Designing a nanobody against an Amanita muscaria DRBM protein

This site asks a binder to cover greasy leucines and tyrosines while accommodating the charged side chains beside them, on a surface built largely from helices. The target is a DRBM domain-containing protein from Amanita muscaria, possibly just one domain of it. All structures and outcomes here are computed predictions, and real binding may differ.

Target sequence: MSGPNSPSQELHNYVGRLRLGDLKWEDVDKRIENNRHLWTSIVEINGTTYGKGQGPTKTEARDNAAQQALKALDTL

Starting nanobody: QVQLQESGGGLVQAGGSLRLSCAASGSDSTFDLMGWYRQAPGKQREFVAISSSISAMYAGSVKGRFTISRDNAKNTVYLQMNSLEPEDTAVYYCNVVLRREPYWGQGTQVTVSA

The predicted pose of the binder on its target:
């Protein structure tokens, strides 16, 4: 029924299925060369950082952080 | 099908210790994660601890008192519970995860008396 989940949605769903607690996001926007933006996003679970990601948009930065967090949760 | 058998629960006085065990069967694969959750009367099931083969995560309320460990050869996870408090009274459920899909045991009762 639903289409593929973004990494951020998959992380939310997985943490929910495991009842690990709430995700906490920190997002920072910085201007870089040629008037482009660099977003940095960090995701925490139970006060511990599990992912950090960057991208030209907040959505992409969060998805990259979520992908890292999903891999970390596979191996802790 | 994955089958989980918890053991080691019981009645203990506050300050005491218990060790829970959970043996998993019905899969040839080593589980990615193995863990413990608990449910006190009238409350929702809550996270206690979860472990990969090399690392673990703990709920804040049990950190420093509980230790999770596992024996991959036996597909068995353990929870050493020290300095038990009456607030630790709950049914403790074993959890295993394979390819991000969780499986749950039927639970073992832990009762901590004052």
């Amino acid at each position: 029924m639903s289409g593929p989940n973004s990494p951020s949605q998959e992380l939310h769903n997985y943490v929910g299925r495991l009842r690990l607690g709430d995700l906490k996001w920190e997002d920072v926007d910085k201007r870089i060369e040629n008037n482009r933006h660099l977003w940095t996003s960090i995701v925490e679970i139970n006060g511990t950082t599990y992912g950090k990601g960057q991208g030209p948009t907040k959505t992409e930065a969060r998805d990259n952080a979520a992908q890292q967090a999903l891999k970390a949760l596979d191996t802790l | 099908q994955v089958q989980l058998q918890e053991s080691g629960g019981g009645l203990v006085q506050a300050g005491g210790s218990l060790r829970l065990s959970c043996a998993a069967s019905g899969s040839d694969s080593t589980f990615d994660l193995m863990g413990w959750y608990r449910q006190a009367p009238g409350k929702q099931r809550e996270f206690v601890a979860i472990s990969s083969s090399i690392s673990a995560m703990y709920a804040g309320s049990v950190k420093g008192r509980f230790t999770i460990s596992r024996d991959n050869a036996k597909n068995t996870v353990y929870l050493q519970m020290n300095s038990l408090e009456p607030e630790d009274t709950a049914v403790y459920y074993c959890n295993v995860v394979l390819r991000r899909e969780p499986y749950w045991g039927q639970g073992t009762q832990v009762t901590v008396s004052a």

Numbering runs sequentially along each chain, without an antibody scheme. Mutations are always in the nanobody, whose binding loops are CDR1, CDR2 and CDR3. Each design is built from and compared with the reference, the best design so far.

Problem: Met57 in CDR2 rests on the target's Tyr50, and Val97 in CDR3 on its Tyr14. What do Met57→Arg and Val97→Thr do?

Solution: Computed binding goes down, and the starting design remains the reference. The model cannot place the variant reliably, perhaps because two greasy contacts become more polar.

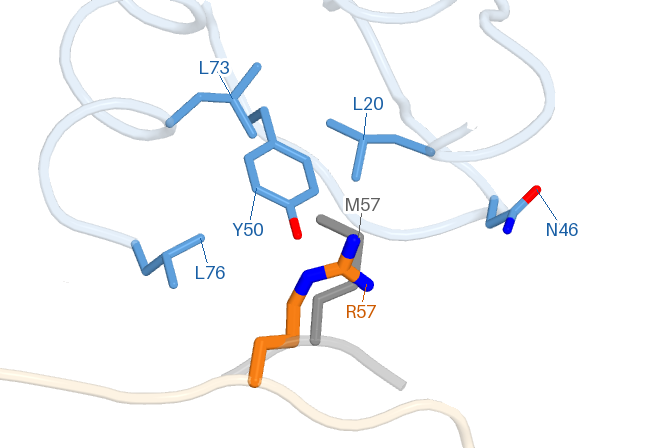
Met57→Arg near target Tyr50 and Leu76, with the old side chain gray, the new one orange and target residues blue. These views use one predicted model apiece and draw its polar contacts as dashes; the text counts only contacts that most of the models share.

Problem: Ser51 in CDR2 grazes the target's Leu76, while Met57 meets its Tyr50. What about Ser51→Lys with Met57→Lys?

Solution: The pair is expected to help and joins the reference. Both lysines only brush the target. Elsewhere, binder Glu101 gains a salt bridge to target Arg17, while binder Arg100 loses its backbone hydrogen bond to that residue. These contacts do not clearly explain the gain.

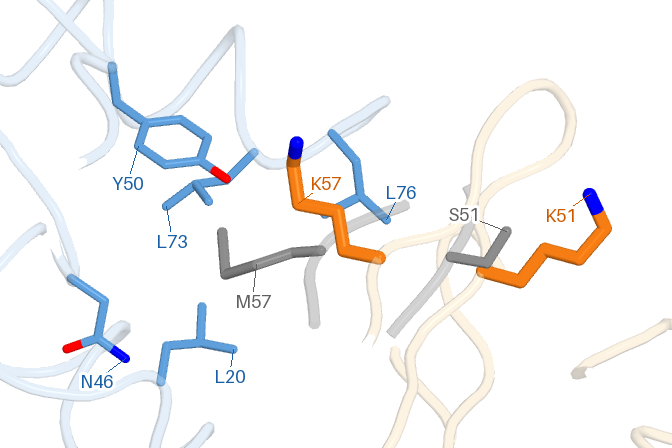
Ser51→Lys and Met57→Lys with target Tyr50 and Leu76.

Problem: Ile50 in CDR2 lies against the target's Leu76, and Val97 now skims its Tyr14 and Leu18. How do Ile50→Leu and Val97→Leu fare?

Solution: This design is far less likely to bind, by the model, and finds no dependable pose. Both positions stay hydrophobic, so shape or size may be responsible.

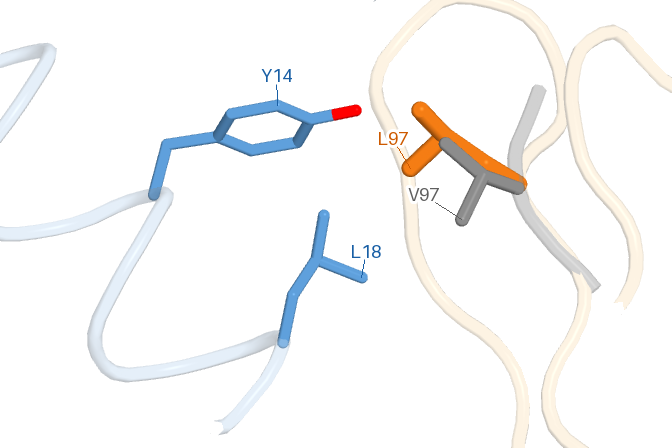
Val97→Leu overlaid on the reference pose, beside target Tyr14 and Leu18.

Problem: In CDR3, Arg99 has no steady partner and Pro102 leans on the target's Arg17. What follows from Arg99→Asn and Pro102→Ile?

Solution: They are predicted to strengthen binding, and both are kept. Ile102 covers target Arg17 and Leu18, although binder Glu101 loses its salt bridge. Wider hydrophobic contact is a plausible reason, but Asn99 may also contribute.

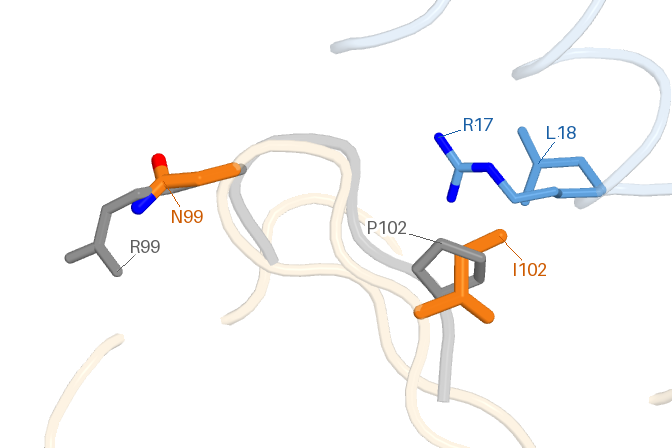
Arg99→Asn and Pro102→Ile with target Arg17 and Leu18.

Problem: Ser52 in CDR2 hydrogen-bonds to the target's Thr75 backbone and nestles against its Thr75 and Leu76. Ile50 also meets that leucine. What happens with Ile50→Leu and Ser52→Tyr?

Solution: Computed binding falls sharply, with no trustworthy pose. Tyrosine is probably too large to reproduce serine's close approach to the backbone.

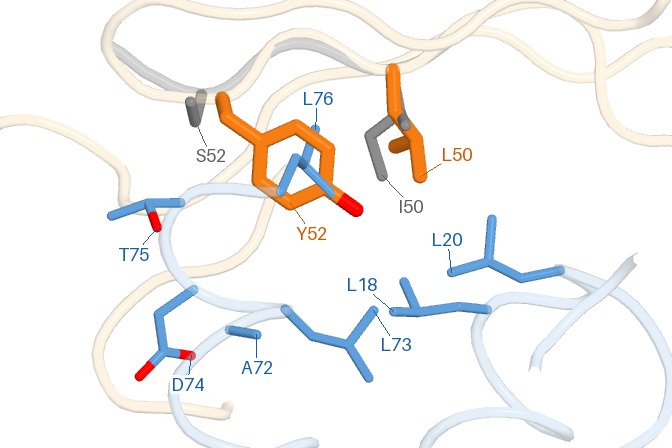
Ile50→Leu and Ser52→Tyr overlaid on the reference pose, near target Thr75 and Leu76.

Problem: Arg100 in CDR3 forms salt bridges with the target's Glu10 and Asp74, lies against its Tyr14 and Leu70, and makes hydrogen bonds with its Arg17 and Leu70. Ile102 covers target Arg17 and Leu18. What do Arg100→Lys and Ile102→Asp do?

Solution: They are expected to hurt greatly, and the placement becomes uncertain. Lysine keeps the charge but lacks arginine's broad hydrogen-bonding head, while aspartate may sit poorly against leucine.

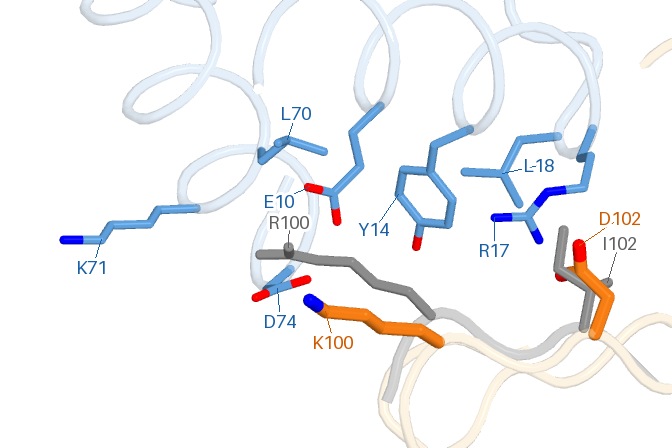
Arg100→Lys and Ile102→Asp overlaid on the reference pose, with target Glu10, Arg17, Leu18 and Asp74.

Problem: Asp32 in CDR1 lightly touches the target's Asp74, and Lys51 its Leu76. How about Asp32→Arg with Lys51→Arg?

Solution: Predicted binding weakens greatly. Arg32 contacts target Asp74 and hydrogen-bonds to its backbone, while Arg51 remains peripheral. However, binder Ser52 loses its packing against target Leu76, and binder Arg100 its hydrogen bond to target Leu70. The new contact may disturb more valuable ones.

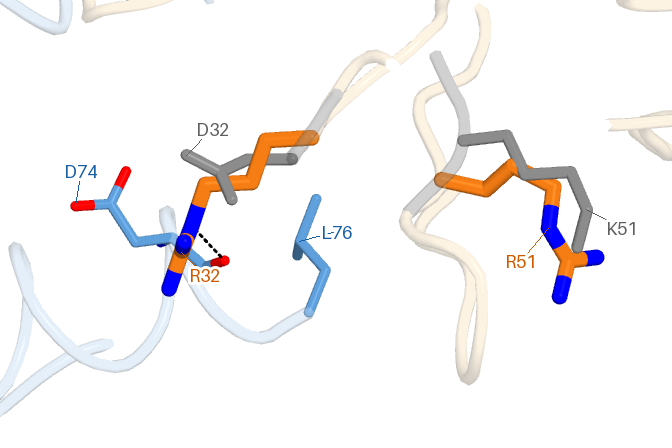
Asp32→Arg and Lys51→Arg with target Asp74 and Leu76.

Problem: Lys57 now rests on the target's Leu76, and Ile102 on its Arg17 and Leu18. What comes of Lys57→Arg and Ile102→Asp?

Solution: The model finds binding much less likely and offers no reliable arrangement. Both new residues appear in earlier setbacks, but never alone, so either could be responsible.

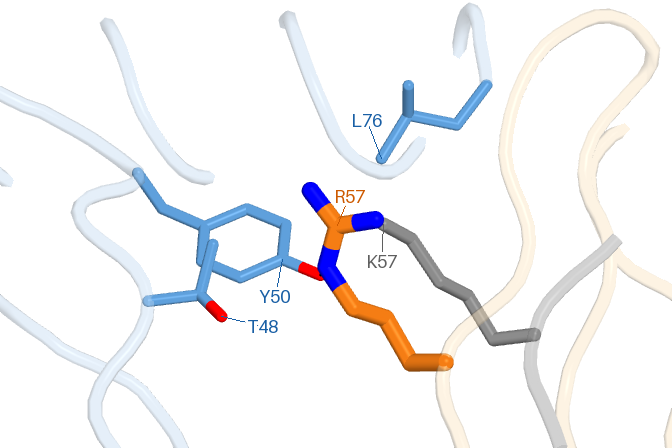
Lys57→Arg near target Thr48, Tyr50 and Leu76.

Problem: Lys51 grazes the target's Leu76, while Arg100 bridges its Glu10 and Asp74. What is the effect of Lys51→Trp and Arg100→Ile?

Solution: Computed binding drops steeply, leaving the pose unresolved. Isoleucine cannot form salt bridges, and tryptophan's bulk may add to the cost.

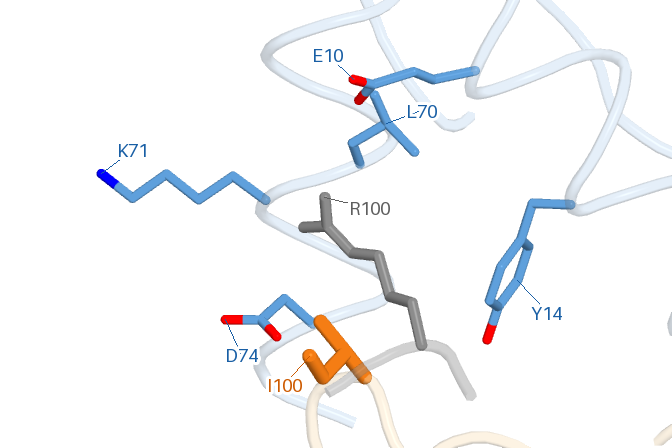
Arg100→Ile among target Glu10, Tyr14, Leu70 and Asp74.

Problem: Asp32 brushes the target's Asp74, and Ile50 presses on its Leu76. How do Asp32→Asn and Ile50→Leu compare?

Solution: Computed binding goes up, making this the reference. Asn32 still brushes Asp74, and Leu50 lightly touches target Leu18, Leu20 and Leu76. Relief of charge repulsion or a better leucine fit could explain it. The earlier losses involving Leu50 now point toward its companions, Leu97 and Tyr52.

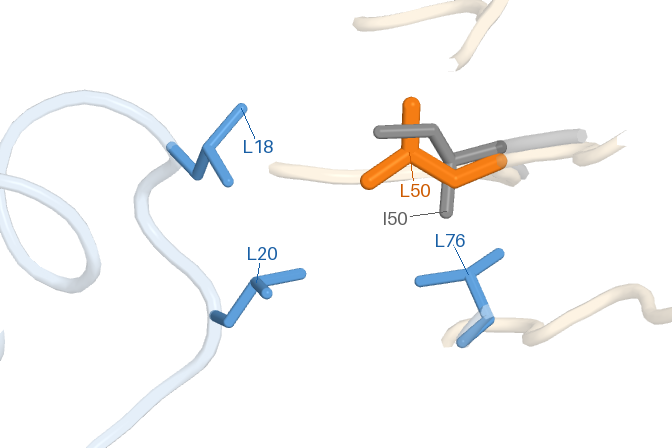
Ile50→Leu beside target Leu18, Leu20 and Leu76.

Problem: Leu33 in CDR1 sits against the target's Leu76, and Ser55 in CDR2 skims its Thr75 and Leu76. What about Leu33→Tyr and Ser55→Met?

Solution: The pair is predicted to weaken binding severely. No convincing complex emerges, possibly because larger side chains crowd the target's terminal leucine.

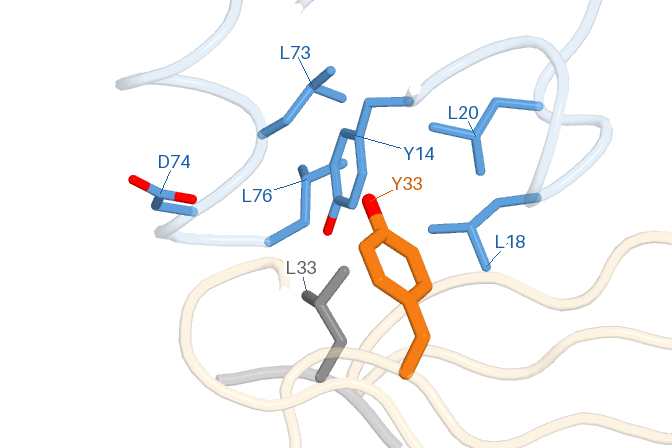
Leu33→Tyr with target Tyr14, Leu18 and Leu76.

Problem: Asn32 grazes the target's Asp74, and Lys57 lies on its Leu76. What do the reversions Asn32→Asp and Lys57→Met do?

Solution: Computed binding is about unchanged, so the reference stays. Met57 contacts target Leu20, Tyr50 and Leu76, while Asp32 puts a like charge near Asp74. Extra packing and repulsion may cancel, or neither may matter much.

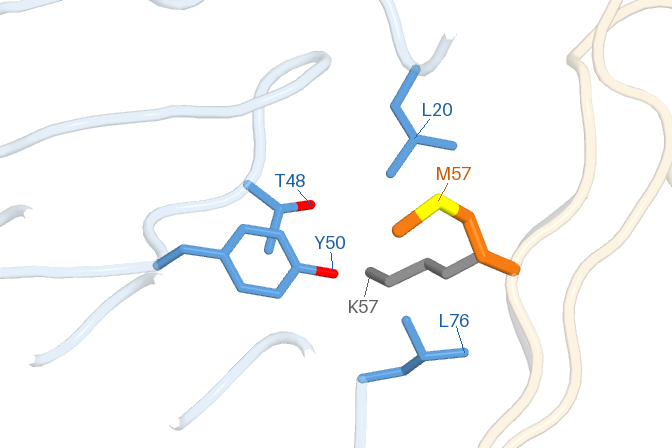
Lys57→Met near target Leu20, Tyr50 and Leu76.

Problem: Ser55 skims the target's Thr75 and Leu76, and Arg100 pairs with its Glu10 and Asp74. How do Ser55→Thr and Arg100→Val fare?

Solution: They are expected to hurt badly, and the model settles on no pose. Losing arginine's network is the likelier cause, though it is not isolated.

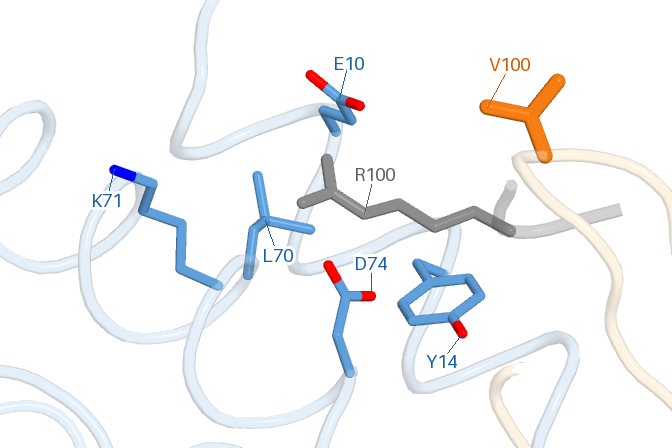
Arg100→Val overlaid on the reference pose, among target Glu10, Tyr14 and Asp74.

Problem: Leu50 brushes the target's Leu18, Leu20 and Leu76, and Ile54 in CDR2 rests on its Thr75. What follows from Leu50→Ser and Ile54→Ser?

Solution: By the model, binding becomes far less likely, with no clear placement. Small polar serines probably leave hydrophobic surface uncovered.

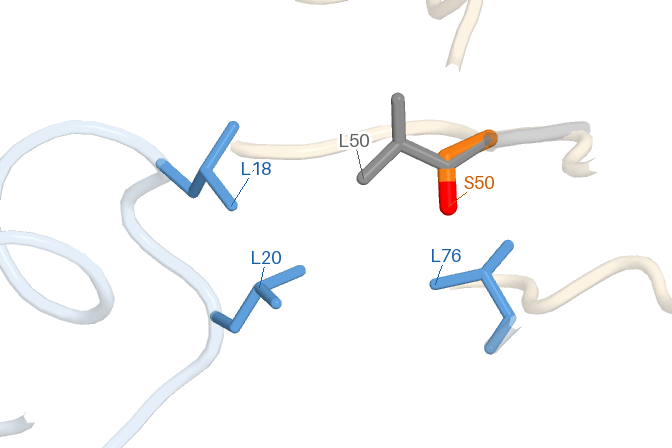
Leu50→Ser overlaid on the reference pose, beside target Leu18, Leu20 and Leu76.

Problem: Ser52 hydrogen-bonds to the backbone of the target's Thr75, a residue Ile54 also touches. What happens with Ser52→Tyr and Ile54→Val?

Solution: Computed binding goes far down, and the pose is uncertain. A repeat loss with Tyr52 suggests limited room there, although the shorter valine may contribute.

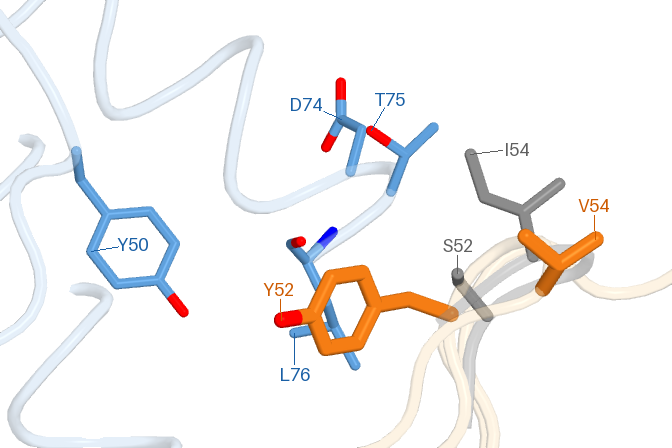
Ser52→Tyr and Ile54→Val overlaid on the reference pose, near target Thr75 and Leu76.

Problem: Asn32 lightly meets the target's Asp74, and Ile54 leans on its Thr75. What do Asn32→Gly and Ile54→Phe do?

Solution: A large weakening of binding is predicted, without a reliable pose. Glycine may loosen CDR1, or phenylalanine may fit poorly where isoleucine sits.

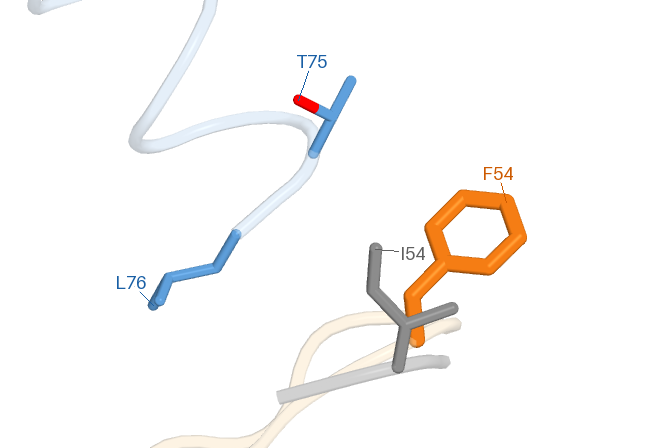
Ile54→Phe beside target Thr75 and Leu76.

The best design carries Asp32→Asn, Ile50→Leu, Ser51→Lys, Met57→Lys, Arg99→Asn and Pro102→Ile. By the model, it is far more likely to bind than the start, with moderate confidence in its interface.

Final nanobody: QVQLQESGGGLVQAGGSLRLSCAASGSDSTFNLMGWYRQAPGKQREFVALKSSISAKYAGSVKGRFTISRDNAKNTVYLQMNSLEPEDTAVYYCNVVLNREIYWGQGTQVTVSA

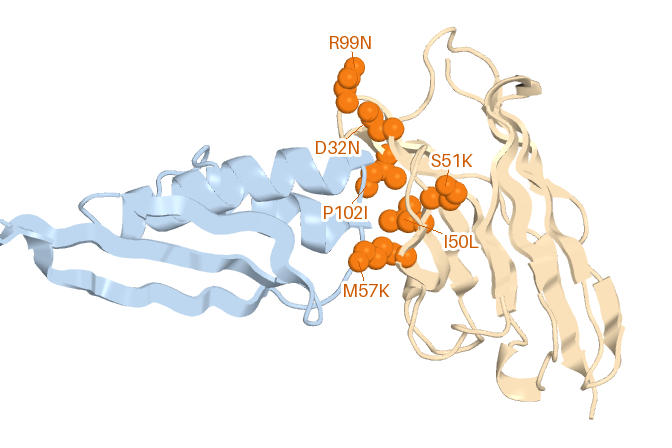
The final complex, with the target pale blue, the binder pale orange and the mutated side chains as orange spheres.

The predictions favor arginine at binder position 100, spanning the target's Glu10 and Asp74, and hydrophobic Ile102 over its Arg17 and Leu18. Around the target's Thr75 and Leu76, they favor a small hydrogen-bonding Ser52 and aliphatic side chains at 33, 50 and 54, with lysine or possibly methionine at 57. Neutral asparagine suits position 32. The binder's framework residues Tyr37 and Phe47, never varied, cover target Leu18 and Leu20.

Because the mutations come in pairs, individual preferences remain inferences. With that caution, the predictions argue against replacing Arg100, adding bulk at 33, 52, 54 or 97, shrinking 50 and 54 to serine, and placing arginine at 32 or 57 or aspartate at 102.